The target was a DUF2694 domain-containing protein from Actinomycetes.

Target sequence: MTKTRHGTSAESSTPIDDRSMTDANPAFDTVHPSGHILVRSCRGGYMHSVTLSEGAMETDAETLAEGILRTADVSCLKALLEVRDEIIAAGHTPSASVPTDQDLDAAIEKLLAHQLRRRRR

Starting minibinder sequence: NNLQPMPKKEGERIGNKFADDIIALSVKYGLSEKEAKFVAKKFKKFYLKPYEAITKIHEDFLAQ

Every structure and binding outcome described here was predicted by computation, and none was measured.

The first design carried I57K+F61Y, and computed binding went down sharply. In the starting binder, which served as the template, I57 lay against target V98 and F61 against target E86, I87, A90 and H92. With these helix 2 swaps, the binder could no longer be placed reliably. A charge and a hydroxyl may both have suited this largely nonpolar patch poorly.

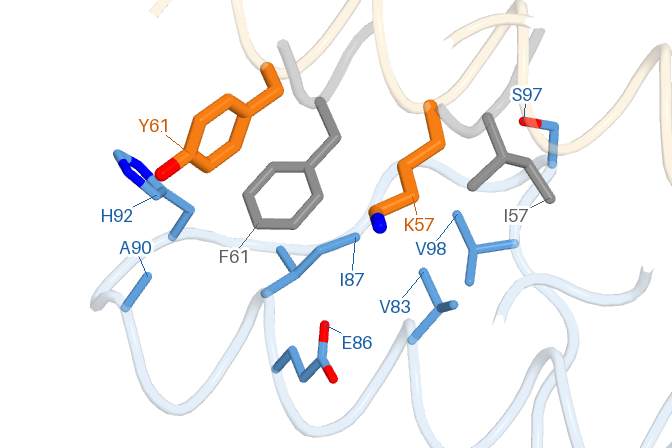
I57K+F61Y, with old side chains in gray, new ones in orange, and target residues including I87, H92 and V98 in blue. Dashes in these pictures mark polar contacts in a single prediction; a bond that most other predictions lack is treated as absent in the text.

F18Y, in helix 1, was computed to be strongly unfavorable. The phenylalanine had rested on target M47, H48 and S49, whereas the tyrosine version had no dependable binding mode. Since only a hydroxyl was added, the site probably lacked room for it or a partner to replace the water it would shed.

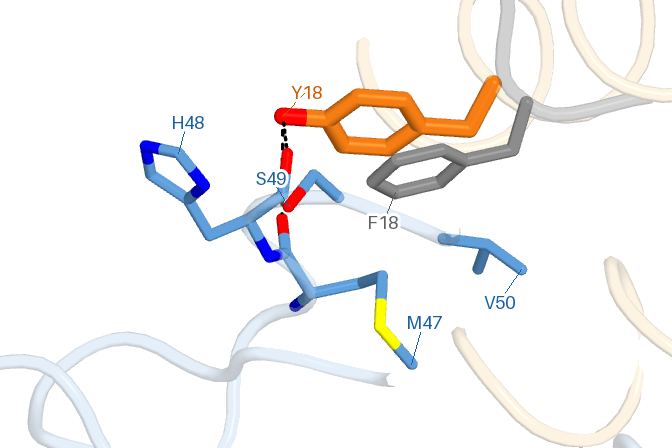
F18Y beside target M47, H48, S49 and V50.

With L31N+F46L, computed binding fell steeply. Binder L31, in the loop between the helices, had touched target M57, and binder F46 had covered target L69, A72 and D73. The new complex was too uncertain to assign contacts. Each swap removed nonpolar surface, so either could have been responsible.

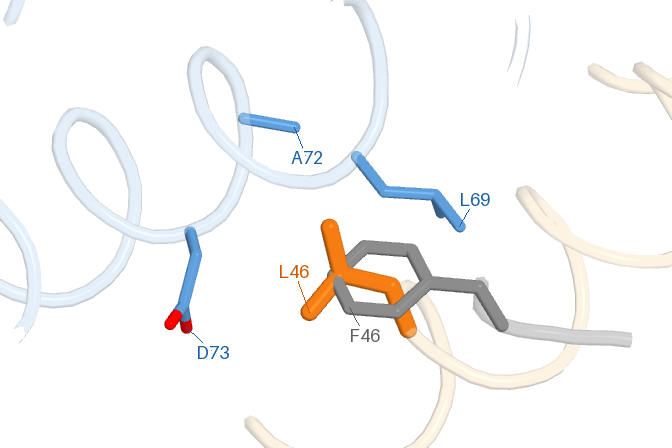
F46L with target L69, A72 and D73.

H58T+F61L also sent computed binding far down. Binder H58 had hydrogen-bonded to the backbone of target G44 and leaned on target Y46 and V83, while threonine made no lasting contact. The leucine kept target I87 and H92 but lost E86 and A90, and the whole binder shifted. The smaller side chains plausibly left this end of helix 2 poorly anchored.

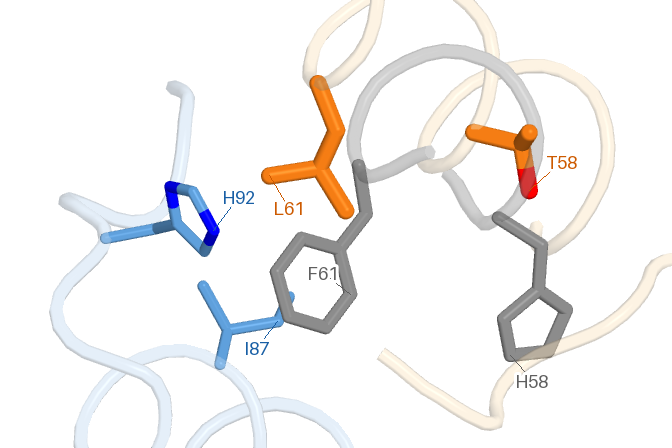
H58T+F61L near target I87 and H92, with the old binder overlaid on the new pose.

On its own, F46L was computed to be highly unfavorable. Without the ring over target L69, A72 and D73, the binder found no well-defined position, suggesting that a branched side chain could not replace a flat face on this target helix. This swap was enough to account for the L31N+F46L result, leaving the effect of L31N unknown.

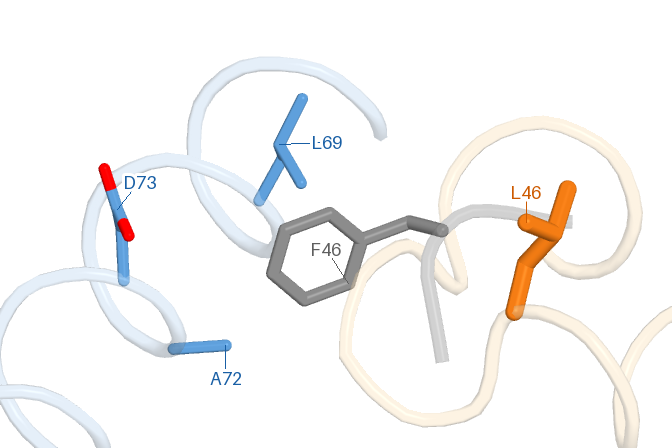
The single swap F46L against target L69, A72 and D73.

F46H left computed binding about where it was. Histidine stayed against target L69, gave up A72 and formed a hydrogen bond with D73. It apparently managed what leucine could not by keeping a flat ring and trading some nonpolar contact for a polar one. The starting sequence remained the template.

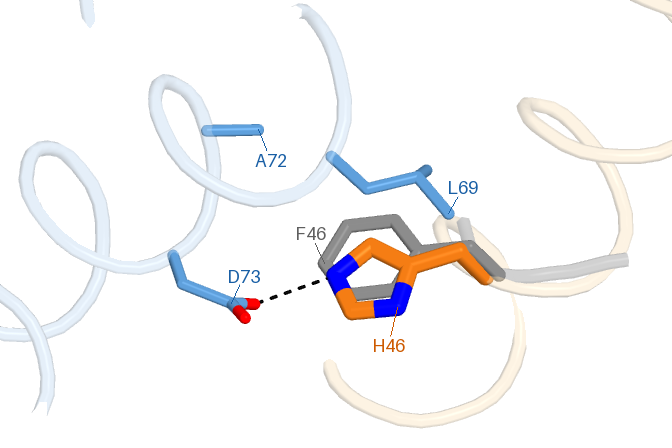
F46H facing target L69, A72 and D73.

For T55V+F61W, computed binding dropped a long way, and the binder's placement became uncertain. Binder T55 had hydrogen-bonded to target Y46, which a valine side chain cannot do. Tryptophan may also have been too large for the phenylalanine's place by target I87, A90 and H92, but the two effects were not separated.

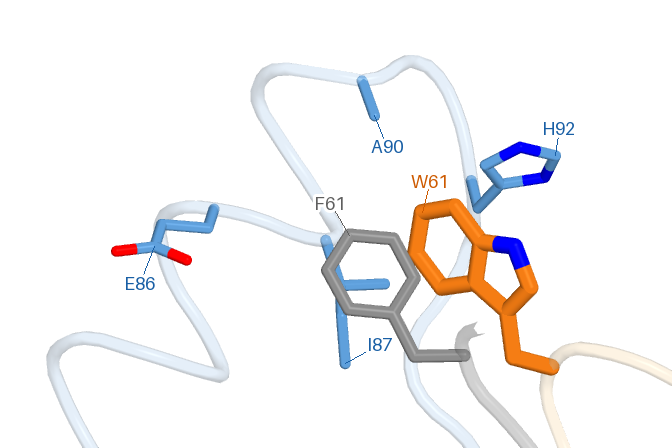
F61W among target E86, I87, A90 and H92.

The M6W+F18Q design was computed to be very unfavorable. Binder M6 had lain along target Y46 with a backbone hydrogen bond, and binder F18 had covered target M47 to S49. No trustworthy complex emerged after the swaps. Extra bulk at position 6 or polarity at 18 could explain that.

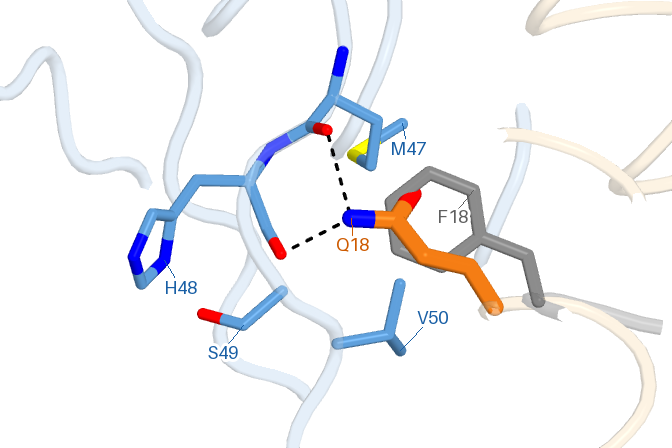
F18Q next to target M47 through V50.

M6N+Q64Y brought computed binding down heavily. It replaced the methionine beside target Y46 and the terminal glutamine that had hydrogen-bonded to target H92. The prediction settled on no clear arrangement, so it could not show which end of the binder mattered more.

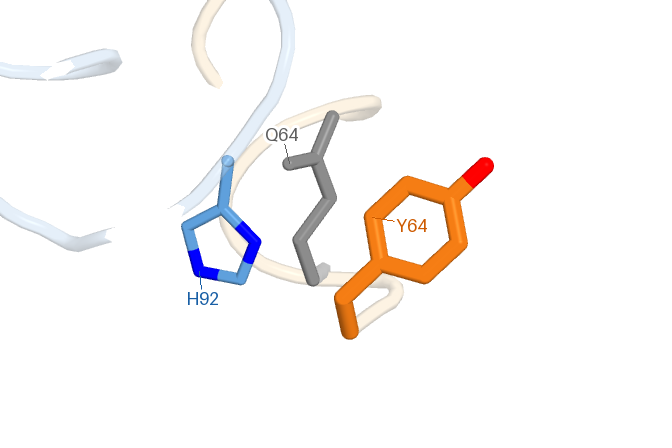
Q64Y alongside target H92.

With K17R+L31M, computed binding went up sharply. Binder K17 had made no persistent contact, whereas arginine hydrogen-bonded to the backbone of target H48. Methionine touched target M57 as leucine had, though its longer, more flexible chain may have fitted better. Neither swap could be credited separately, and both entered the new template.

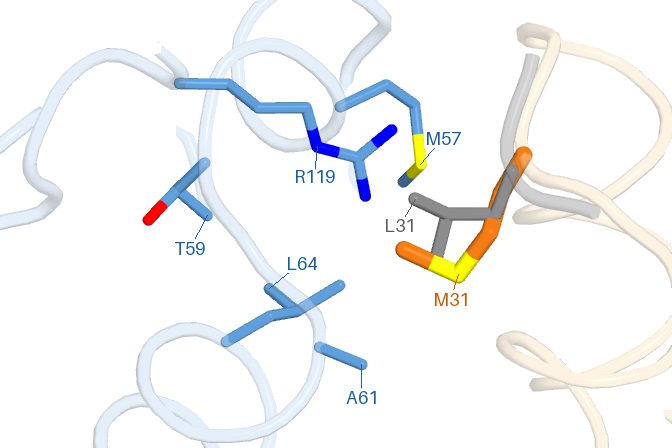
L31M with target M57, A61 and L64.

L25W was computed to be strongly unfavorable against that template. Leucine had touched target L52, and tryptophan extended this to S53 and M57. The contacts did not explain the loss, although such a large ring may have fitted only with strain.

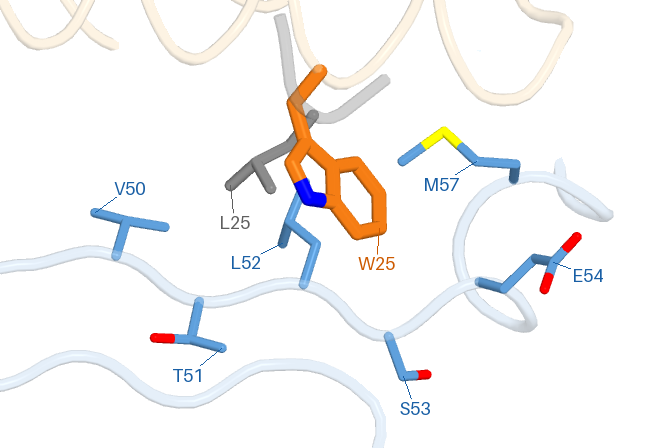
L25W near target L52, S53 and M57.

After I22L, computed binding went far down. Isoleucine had only grazed target V50, while leucine met target I16 in a shifted complex. Binder M31, V39 and F43 lost their respective contacts with target M57, L64 and L69. Merely moving the side chain's branch point seemed enough to change how the helices were seated.

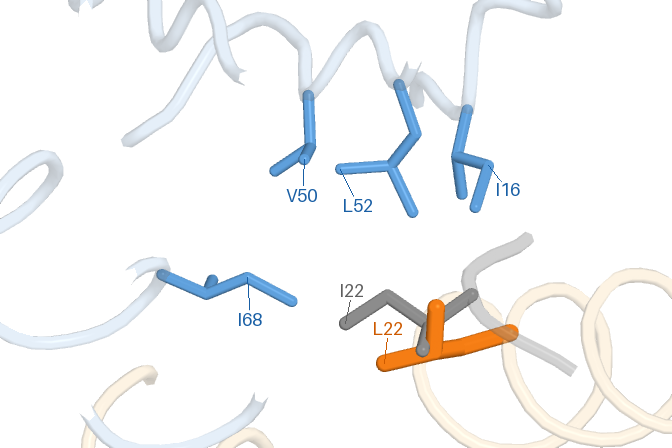
I22L with target I16, V50, L52 and I68.

Y29E+K42T lowered computed binding substantially. Binder Y29 had spread over target S53, E54 and M57. Glutamate lost the serine contact and put a negative charge close to that of target E54. At binder position 42, threonine still touched target A65. Repulsion was a plausible cause, though Y29E was not tested alone.

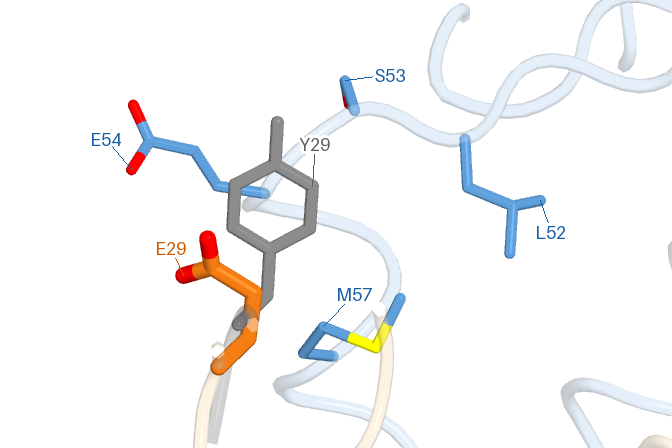
Y29E beside target L52, S53, E54 and M57.

The single swap H58Y was computed to be highly unfavorable. Tyrosine kept the hydrogen bond to the backbone of target G44, stayed against target Y46 and added target V83. Elsewhere, however, binder T55 lost its hydrogen bond to target Y46, and binder L3 moved from target V83 to E86. The larger ring may have been accommodated at its neighbors' expense.

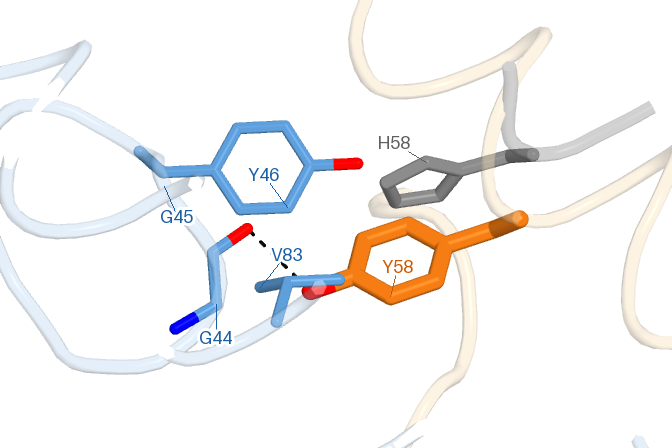
H58Y among target G44, G45, Y46 and V83.

Computed binding went up with F18I+L25S. Isoleucine kept target M47 and S49 and exchanged H48 for V50, while serine still touched target L52. Binder I22 now sat against target V50 and I68, as binder F43 lost those contacts and target L69. Smaller side chains may have let helix 1 settle better onto the target's strand. Both swaps were carried into the template.

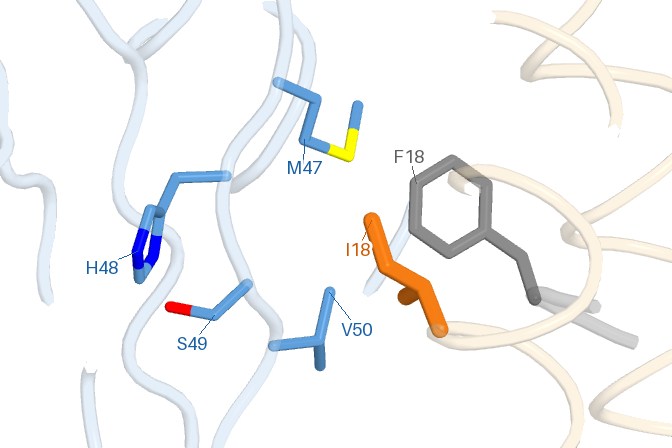
F18I against target M47, H48, S49 and V50.

N1H+I54V made little difference to computed binding. Histidine just brushed target E86, where asparagine had held no stable contact. Valine preserved the isoleucine's contacts with target G45, Y46 and L80, so the missing carbon appeared dispensable. The template was unchanged.

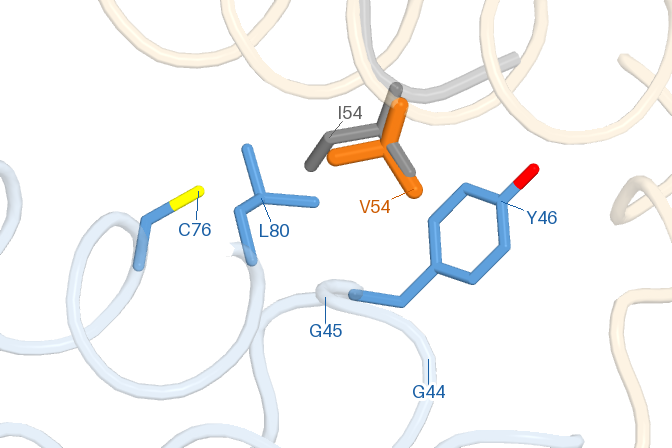
I54V with target G45, Y46, C76 and L80.

P50K was computed to be favorable. Proline had not engaged the target consistently, but lysine formed a salt bridge with target D73. Binder L3, M31 and F43 also gained contacts with target I87, L64 and V50, respectively. The charge pair probably helped, and removing a proline may have steadied helix 2 as well. This design became the template.

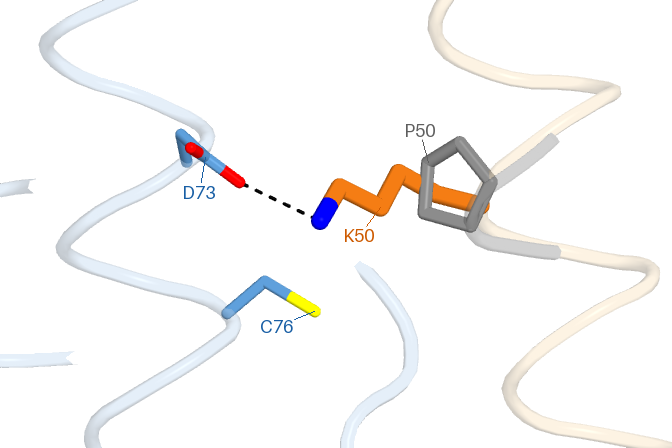
P50K near target D73 and C76.

With R17K+I54V, computed binding held roughly level, and neither swap was kept. Lysine lost the hydrogen bond to the backbone of target H48, while valine lost target C76 but retained G45, Y46 and L80. The arginine thus seemed dispensable here, which pointed indirectly to L31M as the main source of the earlier gain.

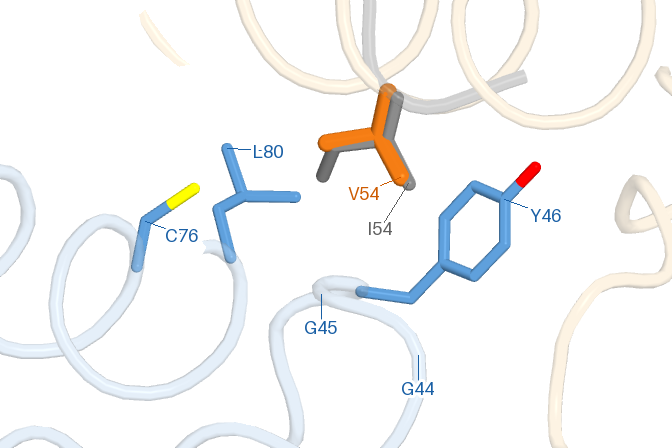
I54V beside target G44, G45, Y46, C76 and L80.

E35S+I57M was computed to be about neutral, so the template stood. Serine only skimmed target A61, where glutamate had rested. Methionine kept target L80 and V98 and added P99, while binder M31 lost target L64. These small gains and losses may have cancelled.

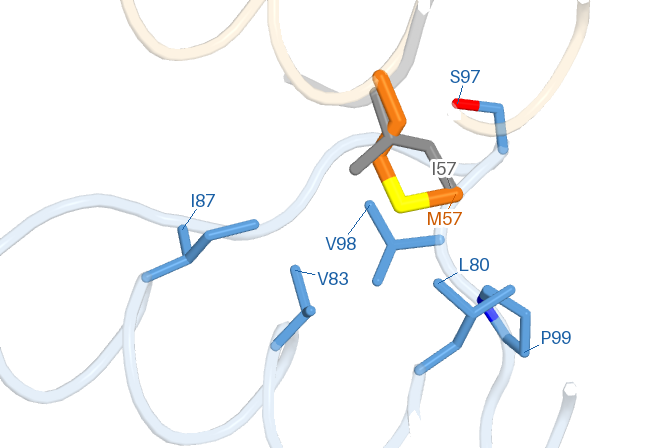
I57M among target L80, V98 and P99.

The best design overall was the one made by P50K, carrying K17R+F18I+L25S+L31M+P50K relative to the start, with computed binding far above that of the starting binder.

Final sequence: NNLQPMPKKEGERIGNRIADDIIASSVKYGMSEKEAKFVAKKFKKFYLKKYEAITKIHEDFLAQ

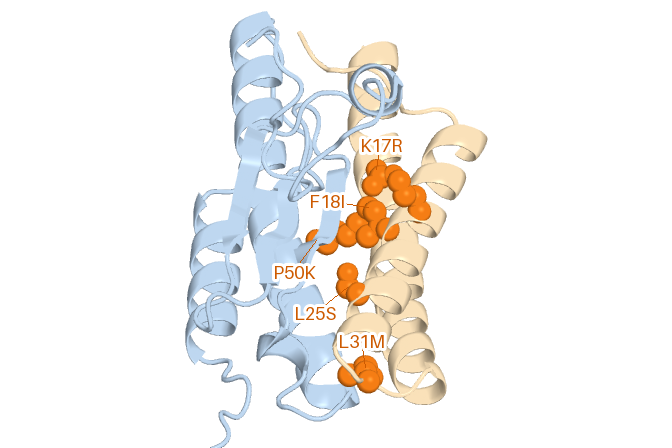
The whole final complex, with the target in pale blue, the binder in pale orange and side chains that differ from the start as orange spheres.

Against this target, the predictions favored a broad, mostly nonpolar face with a few well-placed polar groups. Along the target's strand from H48 to L52, they preferred isoleucine at binder position 22 and the compact pairing of isoleucine at 18 with serine at 25. Around target M57, the best design placed tyrosine at 29 and methionine at 31. Over target L69 and D73, the predictions favored a flat ring at binder position 46, either phenylalanine or histidine, and a lysine at 50 to pair with the aspartate.

Around target G44 to Y46, the favored binder kept M6, the hydrogen-bonding T55 and H58, and isoleucine or valine at 54. Binder F61 and Q64 held the region around target H92, although positions 6, 55, 61 and 64 were changed only in paired swaps. Binder positions 1, 17 and 35 looked more forgiving, and 57 accepted methionine as well as isoleucine.

The predictions argued against tyrosine at binder position 18 or 58, tryptophan at 25, and leucine at 22 or 46. Less directly, they also disfavored a negative charge beside target E54 and a lysine beside target V98. Neither a conservative-looking swap nor an added contact guaranteed that computed binding would hold.